# Shaping a nanobody against ribosomal protein bL21

An aspartate in a loop, flanked by a valine and a lysine, is the landmark of this site on bL21, a protein of the bacterial large ribosomal subunit. The binder is a nanobody (VHH). All structures and outcomes here come from computation, and none from experiment.

Target sequence: MYAVFQVSGFQFNAEEGEVLRIPLQKVDKGSKLDFDEVLLLKDDDTTLIGNPLVDGAKIEAEVLEHGKDGKITIYKYKRRTKYRLTQGHRQDFSEIKINKIIAPEK

Starting nanobody: DVQLVESGGGLVQPGGSLRLSCAASGFTVYDYTMGWFRQAPGKEREFIGAIFRGGRIRYYAVSEKGRFTISRDNSKNTLYLQMNSLRPEDTAVYYCAATTRDGYHSRPETYQYWGQGTLVTVSS

The two are predicted to dock like this:
Amino acid sequence: MYAVFQVSGFQFNAEEGEVLRIPLQKVDKGSKLDFDEVLLLKDDDTTLIGNPLVDGAKIEAEVLEHGKDGKITIYKYKRRTKYRLTQGHRQDFSEIKINKIIAPEK
Amino acid sequence: DVQLVESGGGLVQPGGSLRLSCAASGFTVYDYTMGWFRQAPGKEREFIGAIFRGGRIRYYAVSEKGRFTISRDNSKNTLYLQMNSLRPEDTAVYYCAATTRDGYHSRPETYQYWGQGTLVTVSS
Repeated sequence: MYAVFQVSGFQFNAEEGEVLRIPLQKVDKGSKLDFDEVLLLKDDDTTLIGNPLVDGAKIEAEVLEHGKDGKITIYKYKRRTKYRLTQGHRQDFSEIKINKIIAPEK
Repeated sequence: DVQLVESGGGLVQPGGSLRLSCAASGFTVYDYTMGWFRQAPGKEREFIGAIFRGGRIRYYAVSEKGRFTISRDNSKNTLYLQMNSLRPEDTAVYYCAATTRDGYHSRPETYQYWGQGTLVTVSS
């Protein structure tokens, strides 16, 4: 299962078990975060596209560590085209592990 | 005047559930980071979790085992703490708090406003 979610004004791709960098969250290392701003969910049989959010969806994550002045790769999703920014955005970051992607109940 | 009033505390048996409410006045809960803390007798205030301003990120203490859920109702300007599978160790005074300060939201000193607390007792 694959999701696009938003945090701190930036969009990110998520798959369960993935580790990614997001803008620094002032939270303790090892903390659990729930993200409700899910823009898209996709599995083998179904695609849910938010208007603007997929209501009832969430992403459960765990904070692994924080870092200073590192590259964050952000992802802009557009309906017609997909593109990414690879420019040298350097900022403080939180490294998170995606534990679960939770779809809305039917 | 800014005011936070907790309610919903009481006596509950081990394994039971309880939902605490925190009614806010003088500000809009959506615009603040809202947190839940608790304090058992003889102990320091312990962070439970927070919902960040804007309402889309919930943050739970490292020690939290998934039994508690934070939510809010913007139409009632009210914060909630749903507590499940309660244990005697959960006996404490529960506080809600609010802030717009930057800082670590697990730290009590980050919070500008506090309620007076509601007592939860978990006992047979």

Numbering runs sequentially along each chain and follows no antibody scheme. The aspartate is target D28, and the binder's CDR3 lies against its loop. The binder's CDR2 and adjoining framework form backbone hydrogen bonds with target K32, D34 and D36.

Each step makes one replacement in the baseline, the best nanobody so far, and is judged against it.

## Step 1: G103->N

Q: Should G103->N go into the affinity-maturation round?

A: It is optional; predicted binding is about the same, and the baseline stays. Like glycine, asparagine at this CDR3 position only grazes target K26. Binder D102 gains contacts with that lysine, and binder R56 with target D36, to no clear benefit.

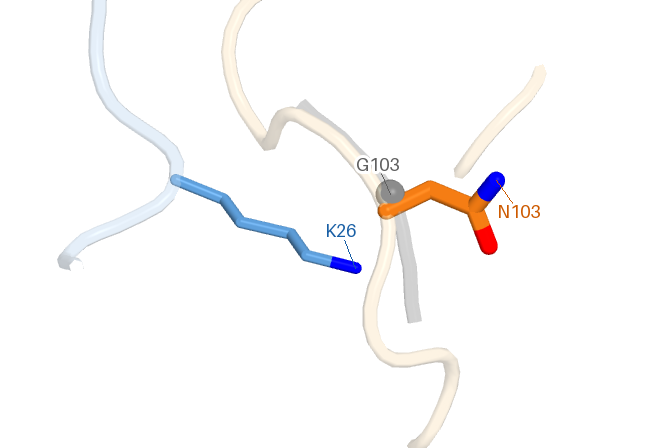
G103->N beside target K26, with the old side chain gray, the new one orange and the target blue. Dashes in these pictures mark polar contacts in a single prediction; the text goes by what most predictions agree on, which may be fewer bonds.

## Step 2: S106->N

Q: If the binder carried S106->N, would its binding get stronger?

A: No, it is predicted to weaken. The CDR3 serine hydrogen-bonds to target D28, whereas the asparagine variant cannot be placed reliably, which leaves the cause unclear.

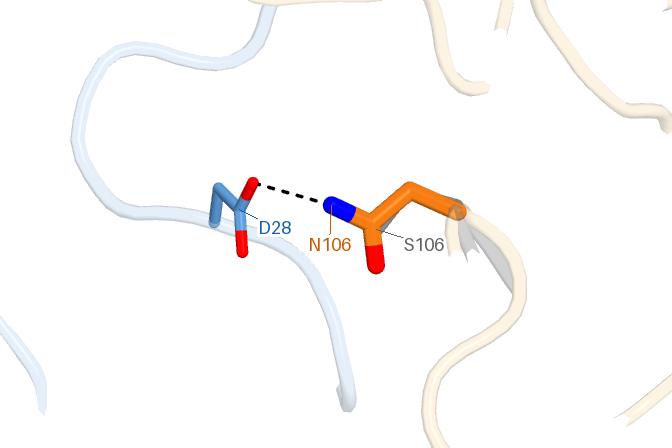
S106->N beside target D28.

## Step 3: S106->K

Q: Is it correct that the S106->K variant outperforms the baseline?

A: No; it is predicted to underperform. Lysine might seem a natural partner for target D28, yet the serine's hydrogen bond gives way to an uncertain binding mode. A long side chain may fit poorly here despite its opposite charge.

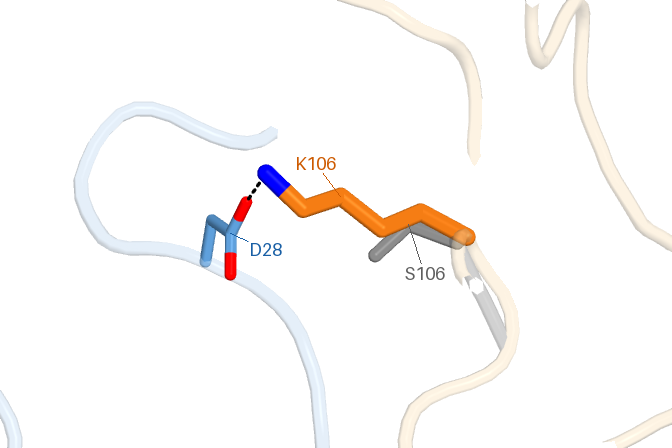
S106->K with target D28.

## Step 4: R107->H

Q: Does R107->H belong in the affinity-maturation round?

A: It is optional; computed binding seems unaffected, so arginine stays. This CDR3 arginine has no steady target partner in the baseline, and histidine merely brushes target D28.

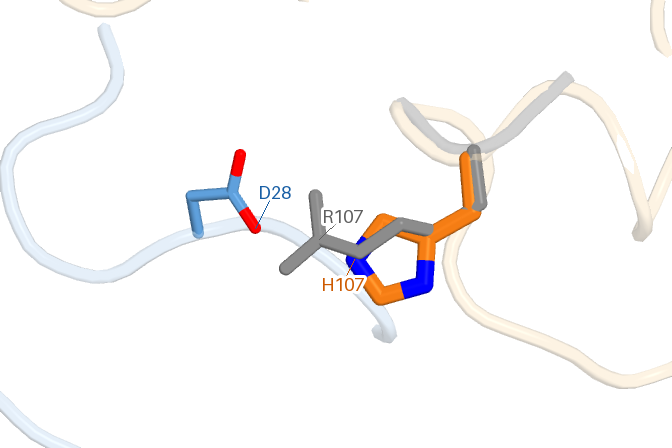
R107->H near target D28.

## Step 5: R56->Y

Q: Would the binder hold the target more tightly with R56->Y?

A: Yes, binding is predicted to strengthen, and this variant becomes the baseline. Both residues at this CDR2 position form a backbone hydrogen bond with target D36 and rest against target E37. Tyrosine also packs against target D36 and L53, so its broad ring probably covers this patch better. Elsewhere, binder D102 gains a salt bridge to target K26, while binder E64 loses its hydrogen bond to target K32.

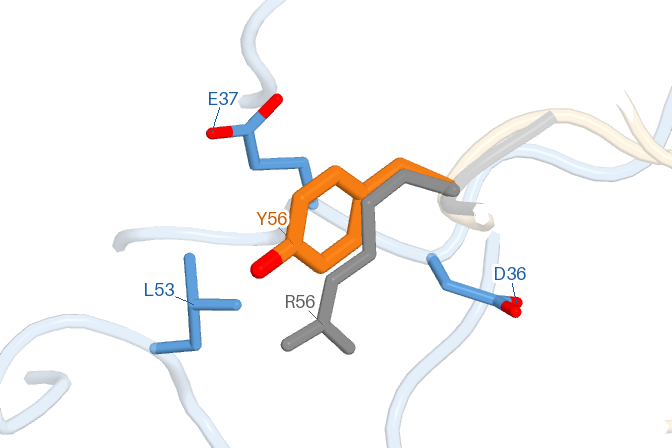
R56->Y among target D36, E37 and L53.

## Step 6: Y104->D

Q: Is it fair to say that Y104->D beats the baseline?

A: No; its predicted binding is far worse. The CDR3 tyrosine lies against target K26 and V27, and with aspartate no dependable complex emerges. A small, charged group is probably a poor substitute for a ring against valine and the hydrocarbon stem of lysine.

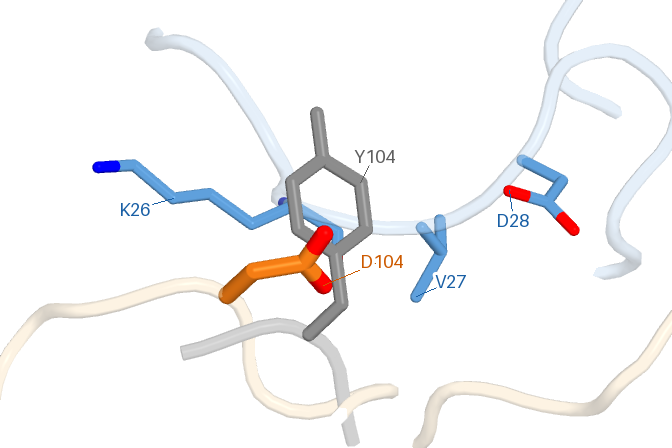
Y104->D beside target K26, V27 and D28.

## Step 7: R58->I

Q: Should affinity maturation include R58->I?

A: No; it is predicted to undermine binding. The CDR2 arginine lies against target D34 and forms salt bridges with target D34 and D36, despite the nearby positive charge of target K58. Isoleucine keeps only the backbone hydrogen bond to target D34, suggesting that the charge pairing matters.

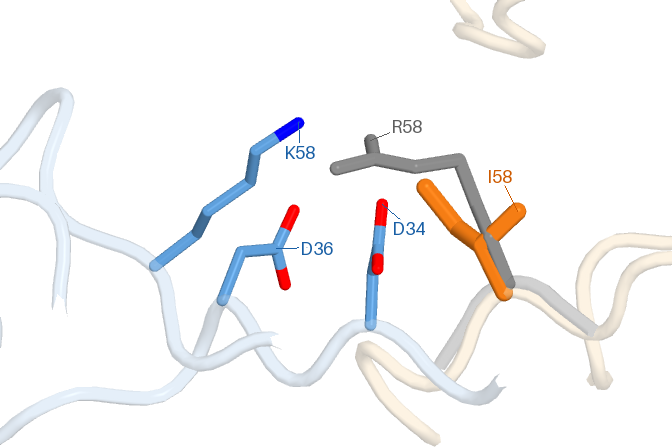
R58->I with target D34, D36 and K58.

## Step 8: Y104->E

Q: If the binder carried Y104->E, would it bind more strongly?

A: No, binding is expected to weaken sharply. The tyrosine's packing against target K26 and V27 is removed, and the variant has no clear placement. Glutamate reaches farther than aspartate, but apparently neither acid can stand in for the ring, even beside a lysine.

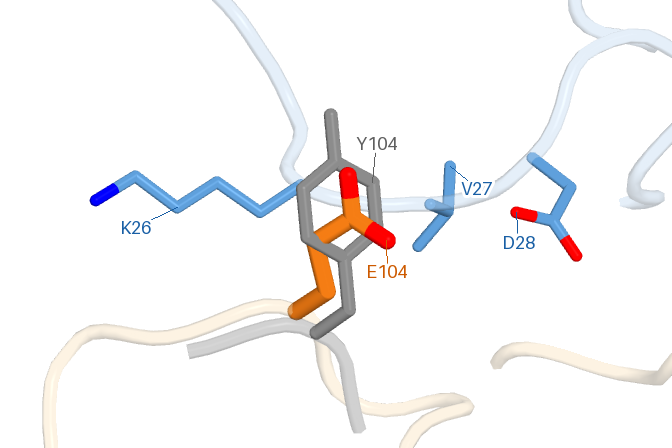
Y104->E near target K26, V27 and D28.

## Step 9: S106->N

Q: With binder Y56 in place, does S106->N outperform the baseline?

A: No; predicted performance is on par, and serine stays. Asparagine hydrogen-bonds to target D28 just as serine does. The same replacement is harmful in step 2, so its effect seems to depend on the rest of the interface.

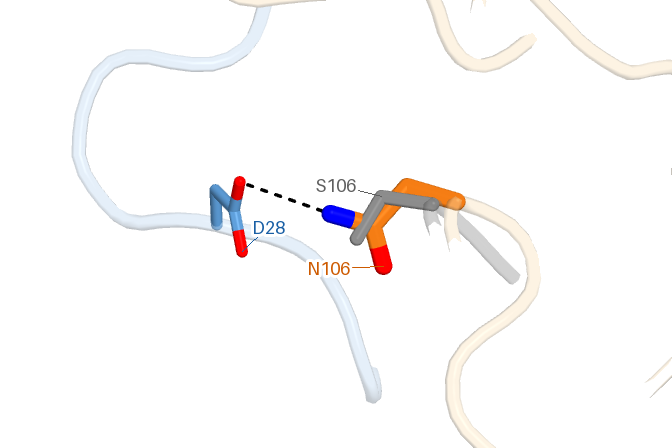
S106->N next to target D28.

## Step 10: R58->A

Q: Should R58->A go into the affinity-maturation round?

A: No; it severely undermines modelled binding. Alanine cannot form the arginine's salt bridges to target D34 and D36, and the variant finds no convincing position on the target. Isoleucine's milder loss hints that side-chain bulk helps too.

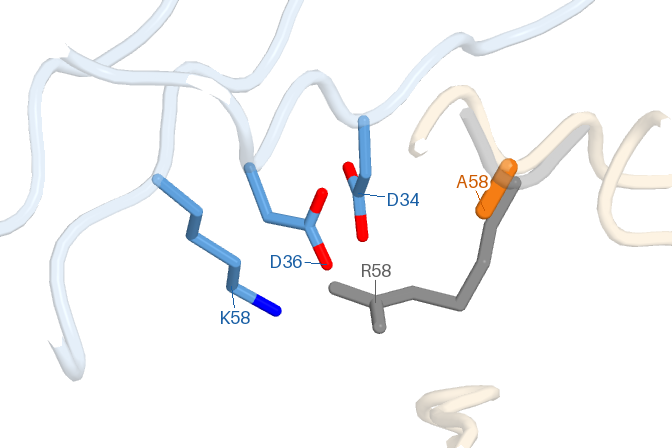
R58->A beside target D34, D36 and K58.

## Step 11: I57->Q

Q: Would I57->Q make binding stronger?

A: No, it is predicted to make binding much weaker. The CDR2 isoleucine sits against target F35, while the glutamine variant's contacts cannot be assigned with confidence. A polar amide probably suits this hydrophobic spot poorly.

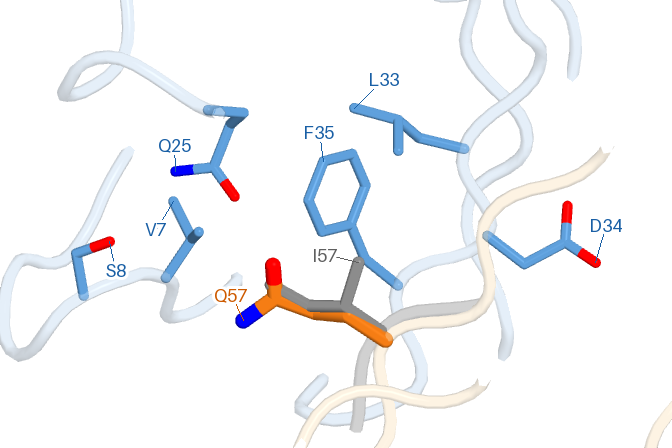
I57->Q among target residues including V7, L33 and F35.

## Step 12: H105->D

Q: Is it correct that the H105->D variant binds better than the baseline?

A: No; it is computed to fall far short. The CDR3 histidine makes only glancing contact with target K26, yet the aspartate variant has no reliable fit. So light a contact does not explain so large a loss.

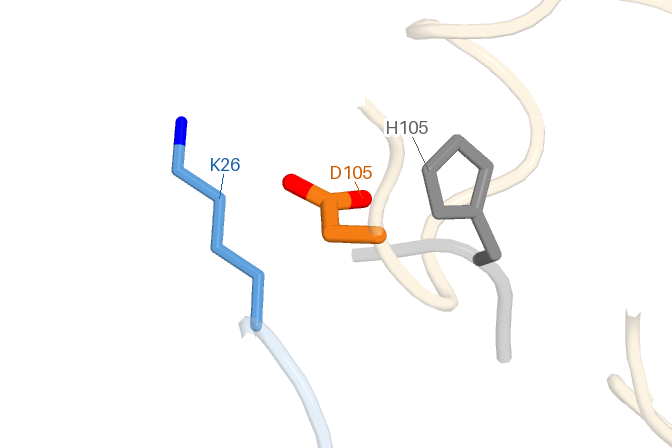
H105->D beside target K26.

## Step 13: S106->D

Q: Does S106->D belong in the affinity-maturation round?

A: Yes; it is predicted to boost binding and joins Y56 in the baseline. Where serine hydrogen-bonds to target D28, aspartate bonds to that residue's backbone and also packs against target V27. A carboxylate is a good acceptor for a backbone NH, which may outweigh having two negative charges close together.

Other contacts shift as well. Binder Y59 trades packing against target S31 for packing and a hydrogen bond with target Q25, and binder E64 regains its bond to target K32.

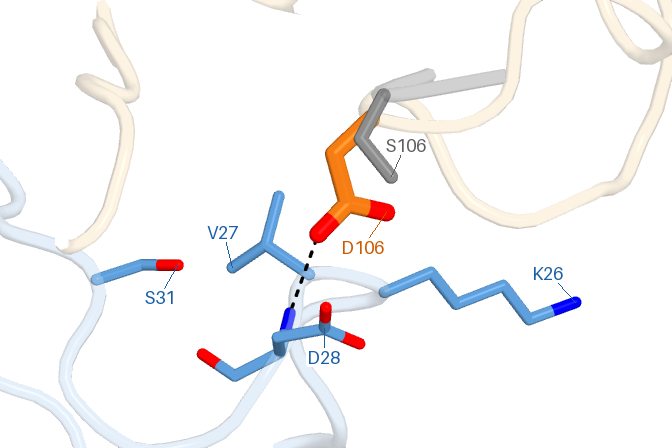
S106->D with target K26, V27, D28 and S31.

## Step 14: D106->R

Q: If the binder carried D106->R, would its grip tighten?

A: No, its predicted grip loosens greatly, and the modelled complex becomes unreliable. Arginine's side chain cannot accept a hydrogen bond from the backbone of target D28 as aspartate can. Like lysine, it may also be too long.

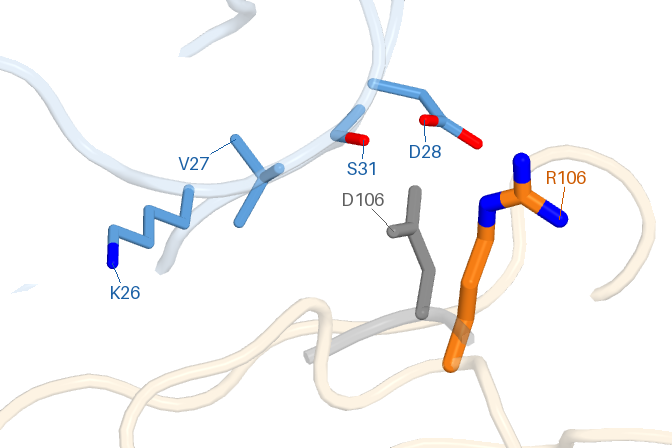
D106->R with target K26, V27, D28 and S31.

## Step 15: G55->A

Q: Is it fair to say that G55->A outperforms the baseline?

A: No; it is predicted to underperform by a wide margin. The CDR2 glycine scarcely reaches target D36, so contacts do not explain why the alanine variant lacks a settled placement. The loop may need a backbone shape that glycine adopts more easily.

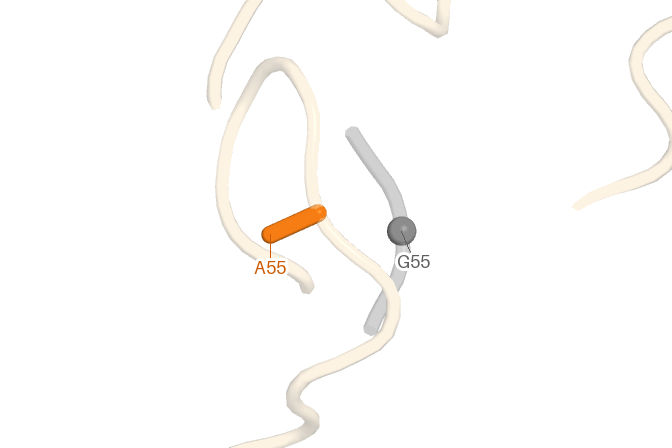
G55->A, with the variant laid onto the baseline's pose and no target residue close enough to draw.

## Step 16: D106->Y

Q: Should affinity maturation include D106->Y?

A: No; computed binding suffers badly. Aspartate fits against target V27 and the backbone of target D28, whereas tyrosine yields no trustworthy arrangement. The ring is plausibly too bulky for this spot.

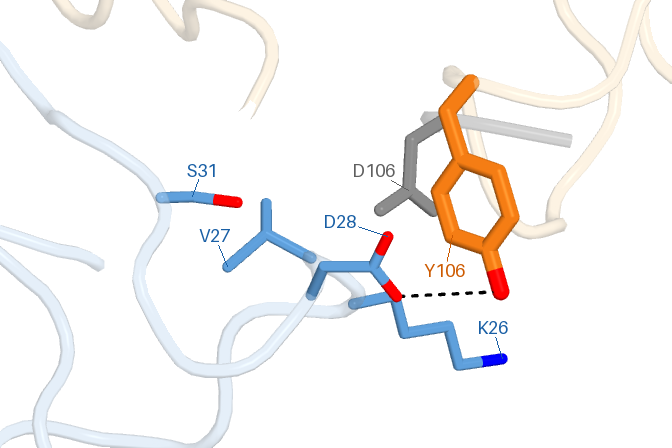
D106->Y near target K26, V27, D28 and S31.

## Step 17: D106->Q

Q: Would binding get stronger with D106->Q?

A: No, it is expected to weaken. Glutamine rests against target V27 and D28 but lacks aspartate's hydrogen bond to the backbone. Binder H105 also loses its packing against target K26, and binder R107 loses the salt bridge it now makes with target D28. The longer side chain may nudge CDR3 out of position.

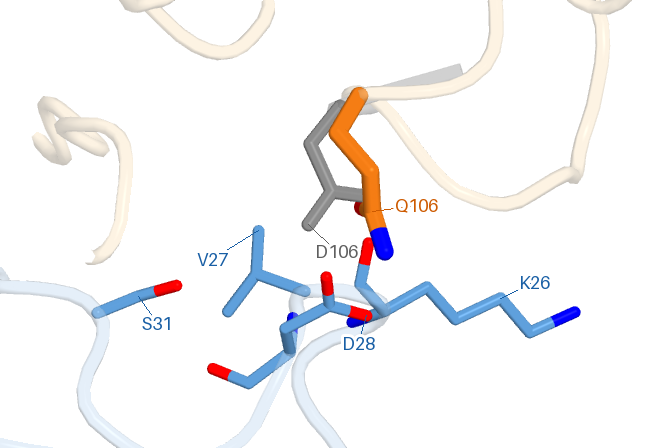
D106->Q beside target K26, V27, D28 and S31.

## Step 18: Y56->V

Q: Is it correct that the Y56->V variant beats the baseline?

A: No; its predicted binding is far poorer. Tyrosine spans target D36, E37 and L53, while the valine variant cannot be positioned with confidence. Short, branched valine probably lacks the reach that both tyrosine and the original arginine offer.

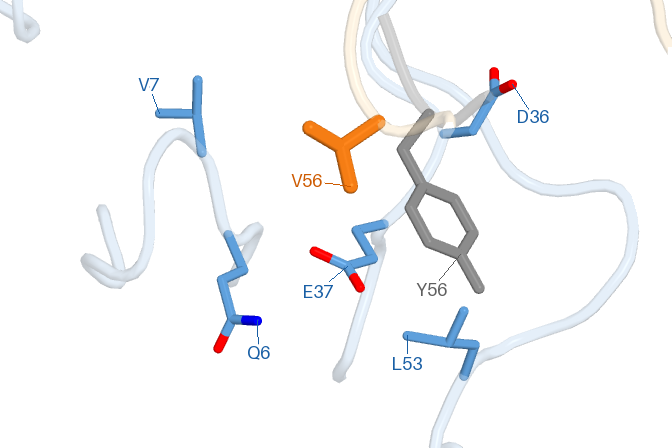
Y56->V among target residues including D36, E37 and L53.

## Step 19: G103->L

Q: Should G103->L go into the affinity-maturation round?

A: No; it is predicted to undermine binding severely. Glycine only skims target K26, and leucine leaves the binding mode unresolved, so the contacts offer no explanation. Since asparagine is tolerated in the starting design, leucine's hydrophobicity or shape may be the trouble.

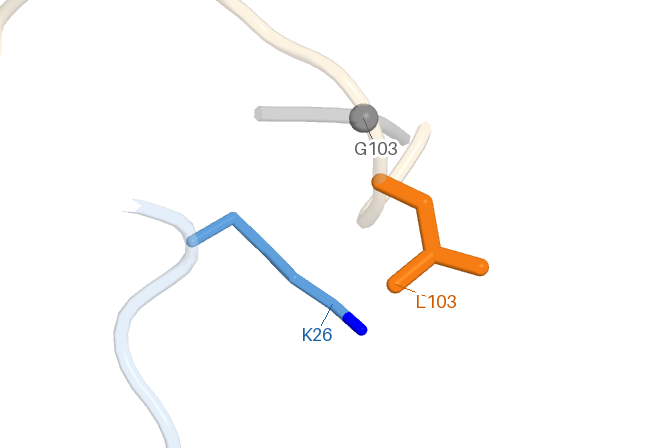
G103->L beside target K26.

## The final design

The best design in the series carries R56->Y and S106->D. Its predicted binding is far better than that of the starting nanobody, and its interface is modelled with moderate confidence.

Final nanobody: DVQLVESGGGLVQPGGSLRLSCAASGFTVYDYTMGWFRQAPGKEREFIGAIFRGGYIRYYAVSEKGRFTISRDNSKNTLYLQMNSLRPEDTAVYYCAATTRDGYHDRPETYQYWGQGTLVTVSS

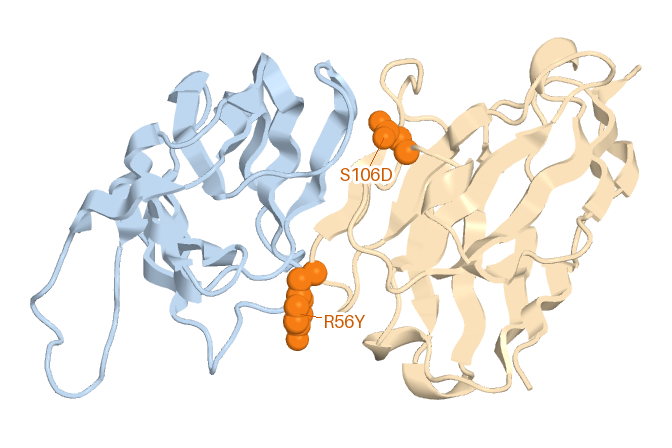
The whole final complex, with the target pale blue, the binder pale orange and the side chains from R56->Y and S106->D as orange spheres.

## What this target wants from a binder

Along target K32 to D36, the predictions favor backbone pairing through binder positions 56, 58 and 60, supported by well-matched side chains. These are a broad aromatic at 56 that reaches target L53, a hydrophobic residue at 57 against target F35, and arginine at 58 to pair with target D34 and D36. Binder Y59 also contacts target Q25, V27 and L33, though no step tests it.

At the loop from target K26 to D28, the predictions favor tyrosine at binder position 104 and a short hydrogen-bonding side chain at 106, with aspartate the best of those tried. Binder D102 and R107 add salt bridges to target K26 and D28 in the final model, though their separate worth is unknown.

In the binder, the predictions argue against acids at 104 or 105, long or bulky residues at 106, valine at 56, glutamine at 57 and aliphatic residues at 58. They also favor keeping glycine at 55 and avoiding leucine at 103, even though both glycines hardly meet the target. An opposite charge nearby is not reason enough for a replacement: beside target D28, size and hydrogen-bond geometry appear to count for more.